The site on this target, a cystatin domain-containing protein from Onchocercidae, poses a mixed chemical problem. It runs along a β-strand whose backbone offers hydrogen bonds, while its side chains range from greasy leucine and valine to polar serine and charged lysine. A binder has to satisfy that backbone and fit the varied surface around it.

Target sequence: MELLPTILTKVNQQSNDEYHLMPIKLLKVSSQVVAGMKYKMEVQVARSECKKSANEQVNLKACKKLEGHPEQVMTLEVWEKPWEDFLQVNILETKALSSV

The starting design, an 82-residue minibinder: DPELTIEAIFDDDEKTATVEIFYEGEVVRVIFPLDEDGTRKVTNPAFTAEISFYQEGGNYVIEVAFESEEMGLKTLRIVAPN

Modelled complex:
Amino acid sequence: MELLPTILTKVNQQSNDEYHLMPIKLLKVSSQVVAGMKYKMEVQVARSECKKSANEQVNLKACKKLEGHPEQVMTLEVWEKPWEDFLQVNILETKALSSV
Amino acid sequence: DPELTIEAIFDDDEKTATVEIFYEGEVVRVIFPLDEDGTRKVTNPAFTAEISFYQEGGNYVIEVAFESEEMGLKTLRIVAPN
């Protein structure tokens, strides 16, 4: 799961939340071959027990889900060019988790 | 400019992973049960593809090897939390 933690690290850099968000489920991904790869993803996320107040880099794979908080579904647009070490993540939409 | 789109949908309620490949007017859809590793090979006039589903290190993995005359070989690896 190397790509999702990296993507969520980028998402967390754009967030003012006290806690790092972590990926719970990948619901859908659509990919296109362009200059690199472009993805549109629907990811179920949750707050983790890992707080942003620390100055050190967080390893999201080691974080545990923070219980008692609502989960969300984020729609993300991701553009990756591995040969340039380039990764761009845009948050298109965030919704409360739907049972359907 | 060839448009290759590969989609994956993970449905925990139905216990399936669905892979769709769109290329030059051809659409291929393959469904894997989440509890069973599998490989499917697809051949049509526009392309060939080999699609694998398995679990590794607590993750679902989908691998797609797509090939067409125009694009050559393209590979994609999708890793999703279990």

Nothing here is measured: all structures and binding effects are computational predictions.

At the start, the binder's first strand pairs with the target's backbone at L27, V29 and S31, and its seventh strand lies against target M1, L4, I24, L26 and V29. Each candidate mutates the best design so far and is compared with it.

## Candidate 1

Q: What do L4P and I9E do together?

A: The candidate ranks lower. Binder position 4, in a loop, only grazes target S31, Q32 and V33 either way, and E9 rests against target K28 as I9 does, with no salt bridge appearing. Binder M71 loses its contact with target V33, which may contribute, but neither mutation can be singled out.

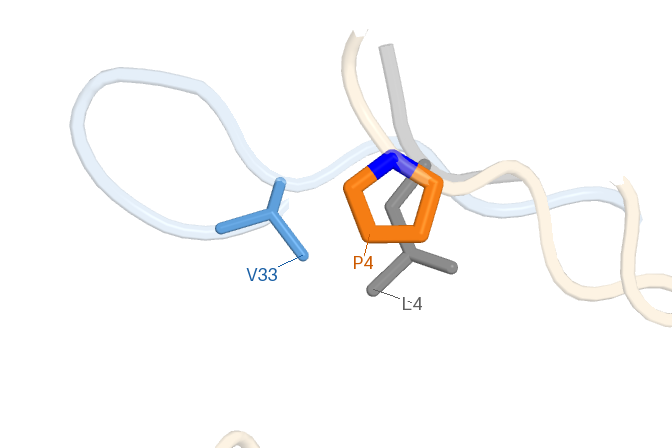
L4P near target V33, with the old side chain in gray, the new one in orange and target residues in blue. These views use one predicted model apiece and draw its polar contacts as dashes; the discussion ignores those that don't recur across predictions.

## Candidate 2

Q: How does A8P fare with T48S?

A: The pair brings a large predicted loss, and no reliable binding pose emerges. Binder A8 shares a backbone hydrogen bond with target V29, whereas T48 has no steady target contact. Proline lacks a backbone NH and suits strand pairing poorly, making it the likelier cause, though it is not tested alone.

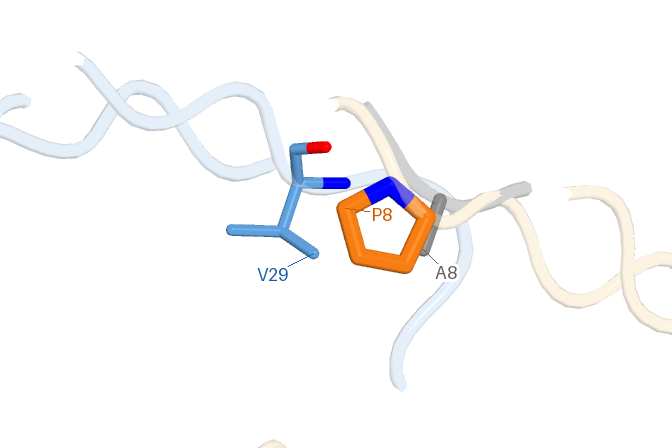
A8P laid onto the earlier design's pose, beside target V29.

## Candidate 3

Q: What follows from P81I?

A: It ranks far lower, and the model cannot place the binder with confidence. Binder P81, late in the seventh strand, nestles against target L4 and I24. Isoleucine is also nonpolar, so the ring's shape or rigidity may be what counts.

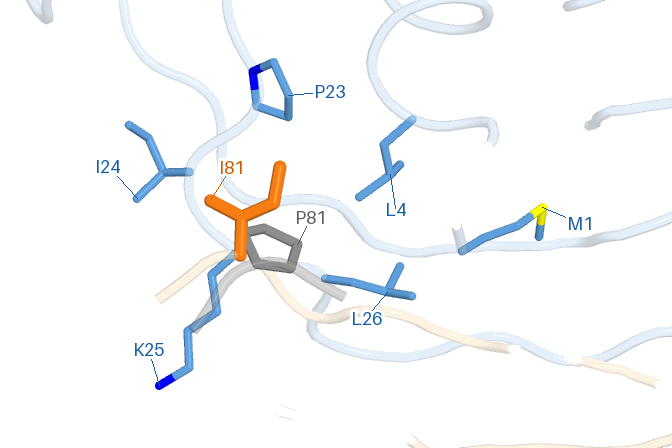
P81I among target M1, L4, P23, I24, K25 and L26.

## Candidate 4

Q: What happens with N59K and L76Q?

A: They are expected to hurt badly, leaving the pose uncertain. Binder N59 has no steady contact, and L76, in the seventh strand, only brushes target S31, M37 and Y39. Glutamine may disturb nonpolar packing there, but these light contacts do not establish a cause.

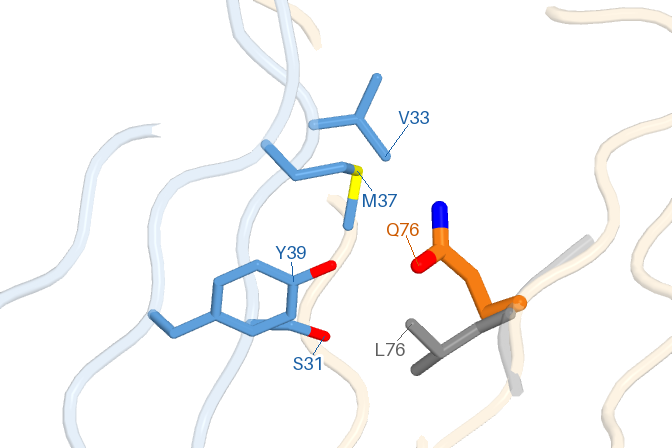
L76Q laid onto the earlier design's pose, near target S31, V33, M37 and Y39.

## Candidate 5

Q: What is the effect of A80I?

A: The predicted loss is large, with no dependable pose. In the seventh strand, the methyl group of binder A80 sits against target L26. That space may be too tight for isoleucine.

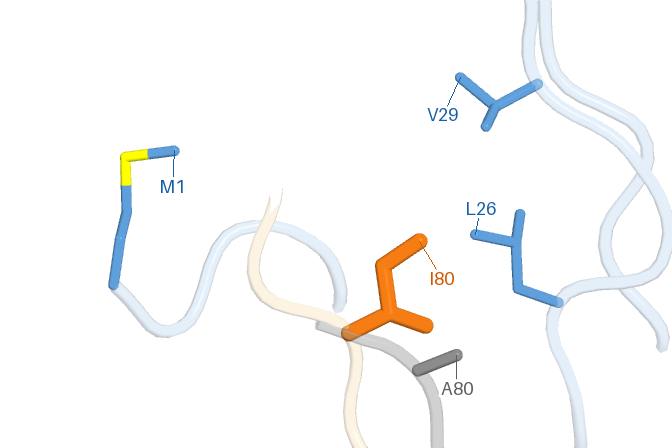
A80I with target M1, L26 and V29.

## Candidate 6

Q: Where does F10V rank?

A: It ranks far lower and finds no convincing placement. Binder F10 leans on target L26 and hydrogen-bonds through its backbone to target L27. Valine could keep that bond in principle, so the missing aromatic surface is a plausible cause.

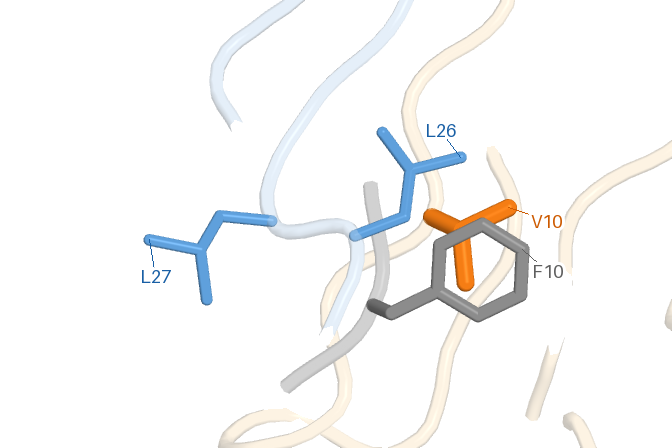
F10V beside target L26 and L27.

## Candidate 7

Q: How does I6M compare?

A: A large loss is predicted, and the pose becomes unreliable. Binder I6 uses its backbone to hydrogen-bond with target S31. Those contacts do not explain a side-chain preference, but flexible methionine may support the strand less well than β-branched isoleucine.

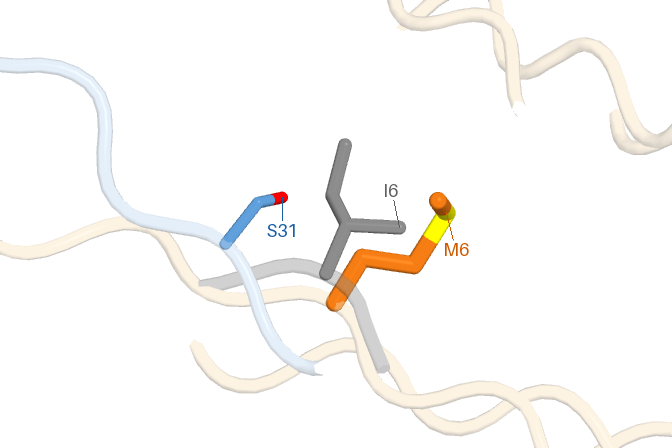
I6M beside target S31.

## Candidate 8

Q: What does I78Y change?

A: The candidate ranks lower. Binder I78, in the seventh strand, touches target V29. Tyrosine keeps that contact, reaches target S31 and Y39, and hydrogen-bonds to both the backbone and side chain of S31. Meanwhile, binder I6 loses one of its bonds to S31, so the tyrosine may be competing with the existing strand contacts.

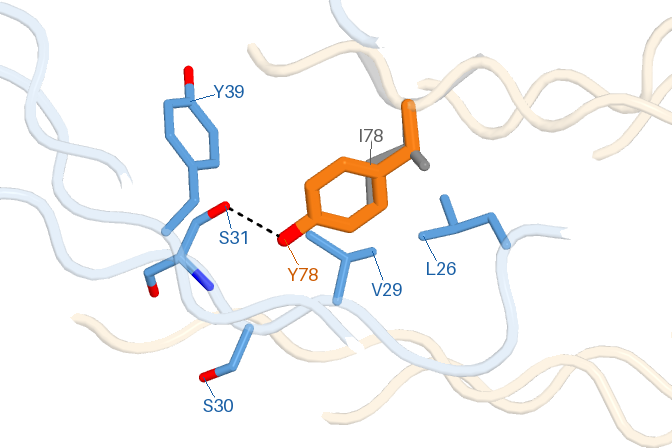
I78Y among target L26, V29, S30, S31 and Y39.

## Candidate 9

Q: What comes of I6D with V79L?

A: The result is a large predicted loss, without a trustworthy pose. Aspartate puts a charged, weak strand former where binder I6 pairs with target S31, and leucine reshapes the side chain that meets target M1. Either could be responsible.

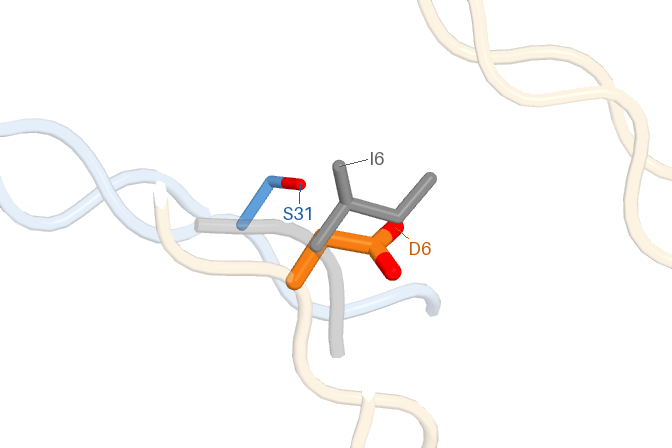
I6D beside target S31.

## Candidate 10

Q: How does L76N fare?

A: It ranks far lower, with no well-defined pose. This single mutation shows that binder L76 matters despite its faint contact with target S31, M37 and Y39. Leucine's nonpolar bulk may support the binder's own packing, which would also fit the result with glutamine.

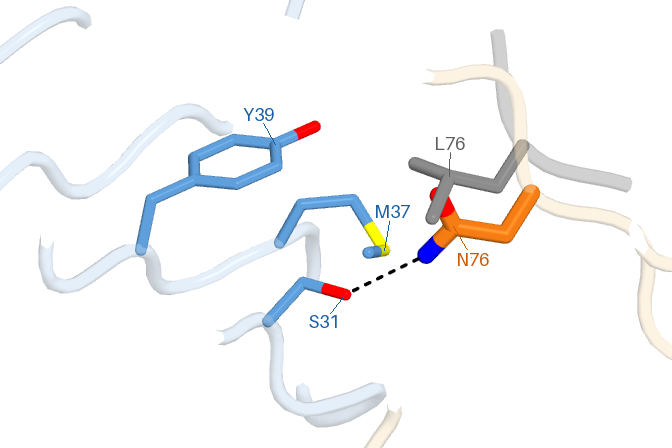
L76N near target S31, M37 and Y39.

## Candidate 11

Q: What happens with P81V?

A: It is expected to hurt severely, and the binder's placement is uncertain. Valine is close to proline in size yet fails as isoleucine does, which suggests that the contact with target L4 and I24 depends on proline's ring.

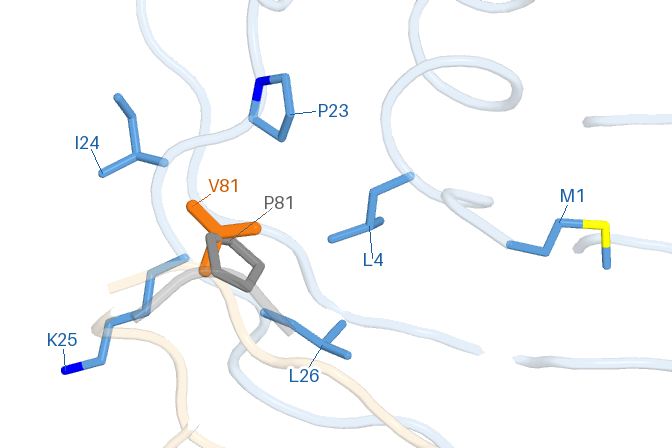
P81V among target M1, L4, P23, I24, K25 and L26.

## Candidate 12

Q: What does F10M do?

A: It gives a large predicted loss and no credible pose. Methionine is longer than valine, but neither replaces binder F10 beside target L26 and L27. A broad, flat ring seems to matter more than greasiness alone.

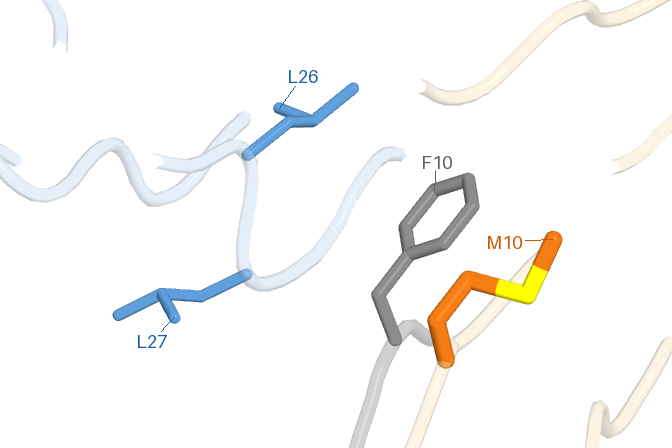
F10M beside target L26 and L27.

## Candidate 13

Q: How do E3P and T5I compare?

A: Together they rank higher and become the best design so far. Binder position 3, in a loop, has no steady contact before or after. In the first strand, T5 skims target S30, S31 and Q32, while I5 skims only the serines. Binder E7 gains a hydrogen bond to target S30. The pair may steady the start of the strand, but the credit cannot be divided.

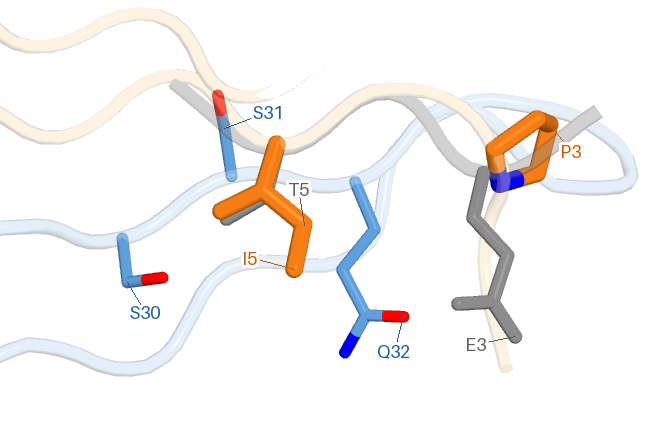
T5I and E3P, with target S30, S31 and Q32.

## Candidate 14

Q: What follows from I6F with L76A?

A: The candidate ranks far lower, and its pose is unresolved. Phenylalanine adds bulk where binder I6 pairs with target S31, and alanine removes bulk near target S31, M37 and Y39. Both positions are sensitive to single mutations, so either may be at fault.

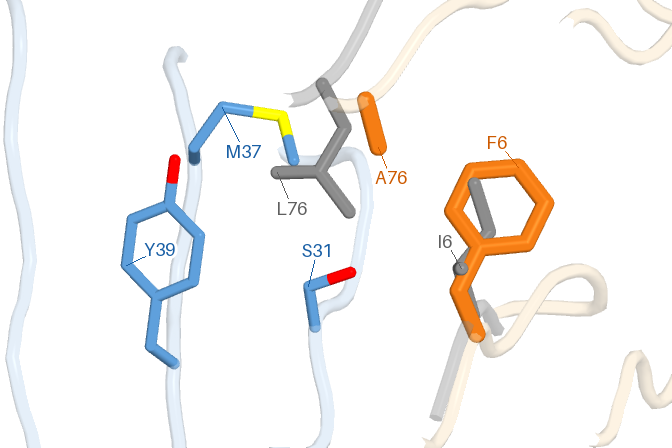
I6F and L76A, with target S31, M37 and Y39.

## Candidate 15

Q: What is the effect of A8T?

A: It brings a predicted gain and joins E3P and T5I in the best design so far. Binder T8 keeps alanine's backbone bond to target V29. Binder I6 loses one bond to target S31, E7 its bond to target S30, and R77 a salt bridge with target E2, so the contacts do not explain the gain. Threonine's preference for strands might, since it retains the NH that proline lacks.

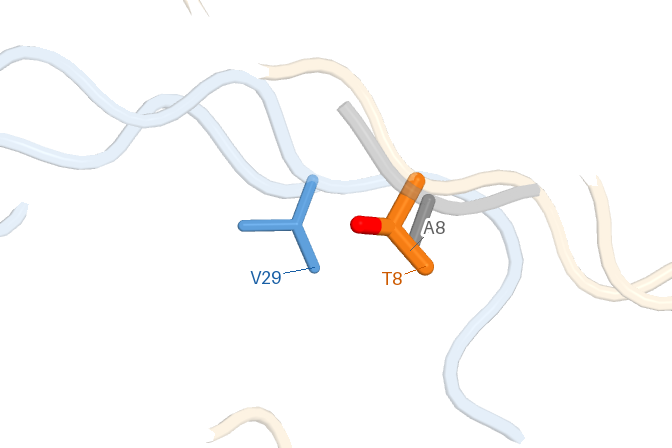
A8T beside target V29.

## Candidate 16

Q: Where do V79F and A80P rank together?

A: They rank far lower, with no reliable pose. Binder V79 lies against target M1 and E2, and A80 against target L26. Phenylalanine may crowd the first contact, or proline may distort the strand at the second.

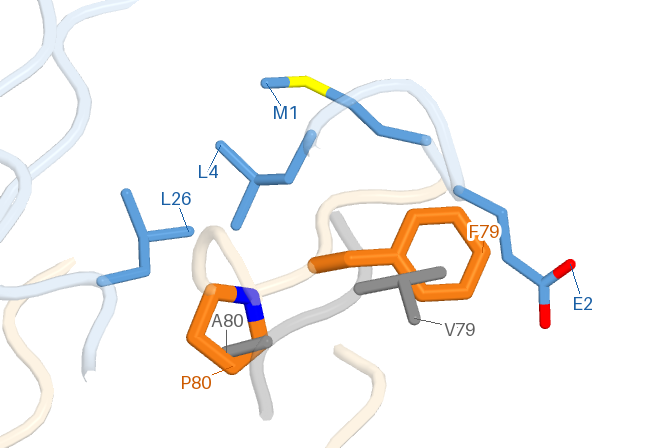
V79F and A80P laid onto the earlier design's pose, with target M1, E2, L4 and L26.

## Candidate 17

Q: What comes of K74Y with A80R?

A: A large loss is predicted, and the model settles on no clear pose. Binder K74, in the seventh strand, touches target V33. At position 80, a long, charged arginine replaces the methyl group facing target L26. Crowding would fit the isoleucine result, although K74Y may contribute.

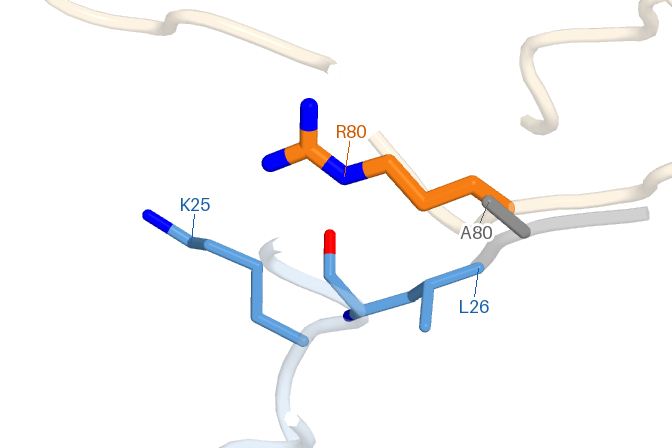
A80R near target K25 and L26.

## Candidate 18

Q: How does I6V fare?

A: The ranking is about unchanged, so the mutation is not carried forward. Binder V6 keeps the backbone bond to target S31, and binder L4 now rests on target V33. Valine shares isoleucine's β-branching, which methionine, aspartate and phenylalanine lack, and this may be why it is tolerated.

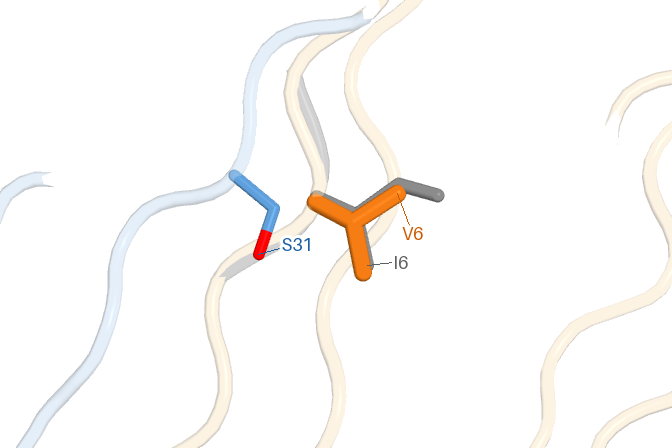
I6V beside target S31.

## Candidate 19

Q: What happens when I6V comes with E7D?

A: The predicted effect is roughly neutral, and neither mutation is kept. Binder V6 still pairs with target S31, and the shorter D7 adds a hydrogen bond to the contact that E7 makes with target S30. Binder L4 meets target V33, and binder R77 regains its salt bridge with target E2, yet these additions do not lift the ranking.

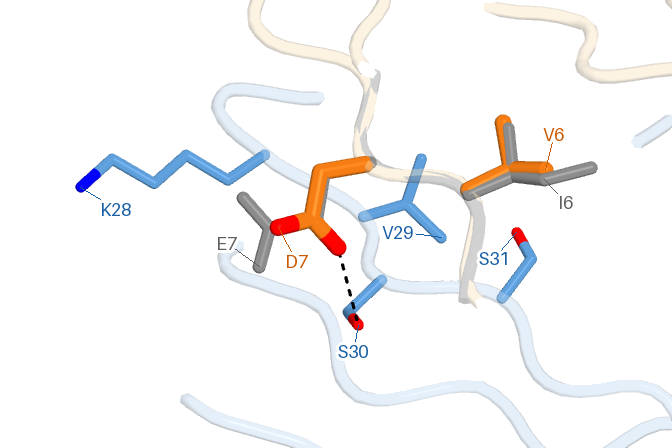
E7D and I6V, with target K28, V29, S30 and S31.

## What the target wants

The best design overall is candidate 15, carrying E3P, T5I and A8T. It ranks far higher than the start, and its interface is predicted with confidence.

Final sequence: DPPLIIETIFDDDEKTATVEIFYEGEVVRVIFPLDEDGTRKVTNPAFTAEISFYQEGGNYVIEVAFESEEMGLKTLRIVAPN

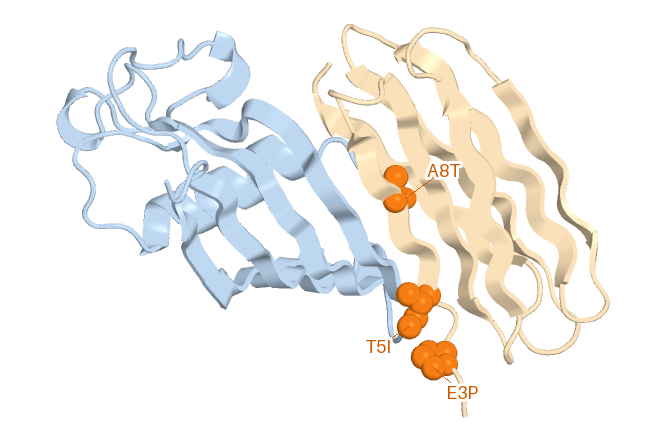
The whole final complex, with the target in pale blue, the binder in pale orange and the side chains that differ from the start as orange spheres.

The predictions favor a first strand whose positions 6, 8 and 10 pair with the backbone of target S31, V29 and L27. They prefer isoleucine or valine at 6, threonine over alanine at 8, and phenylalanine at 10 against target L26. P3 and I5 are favored as a pair. Binder I9 on target K28, the salt bridge from D12 to target K25, and M71 and K74 on target V33 are all retained, though none is tested alone.

In the seventh strand, the predictions favor leucine at 76 by target S31, isoleucine over tyrosine at 78 on target V29, small alanine at 80 on target L26, and proline at 81 on target L4. Binder R77 and V79 meet the target's N-terminus.

The changes to avoid, by these predictions, are replacing F10 or P81 with aliphatic chains, enlarging A80, making position 76 polar, giving up β-branching at 6 and, probably, putting proline in the paired strand. Extra hydrogen bonds alone are not a dependable sign of a predicted gain.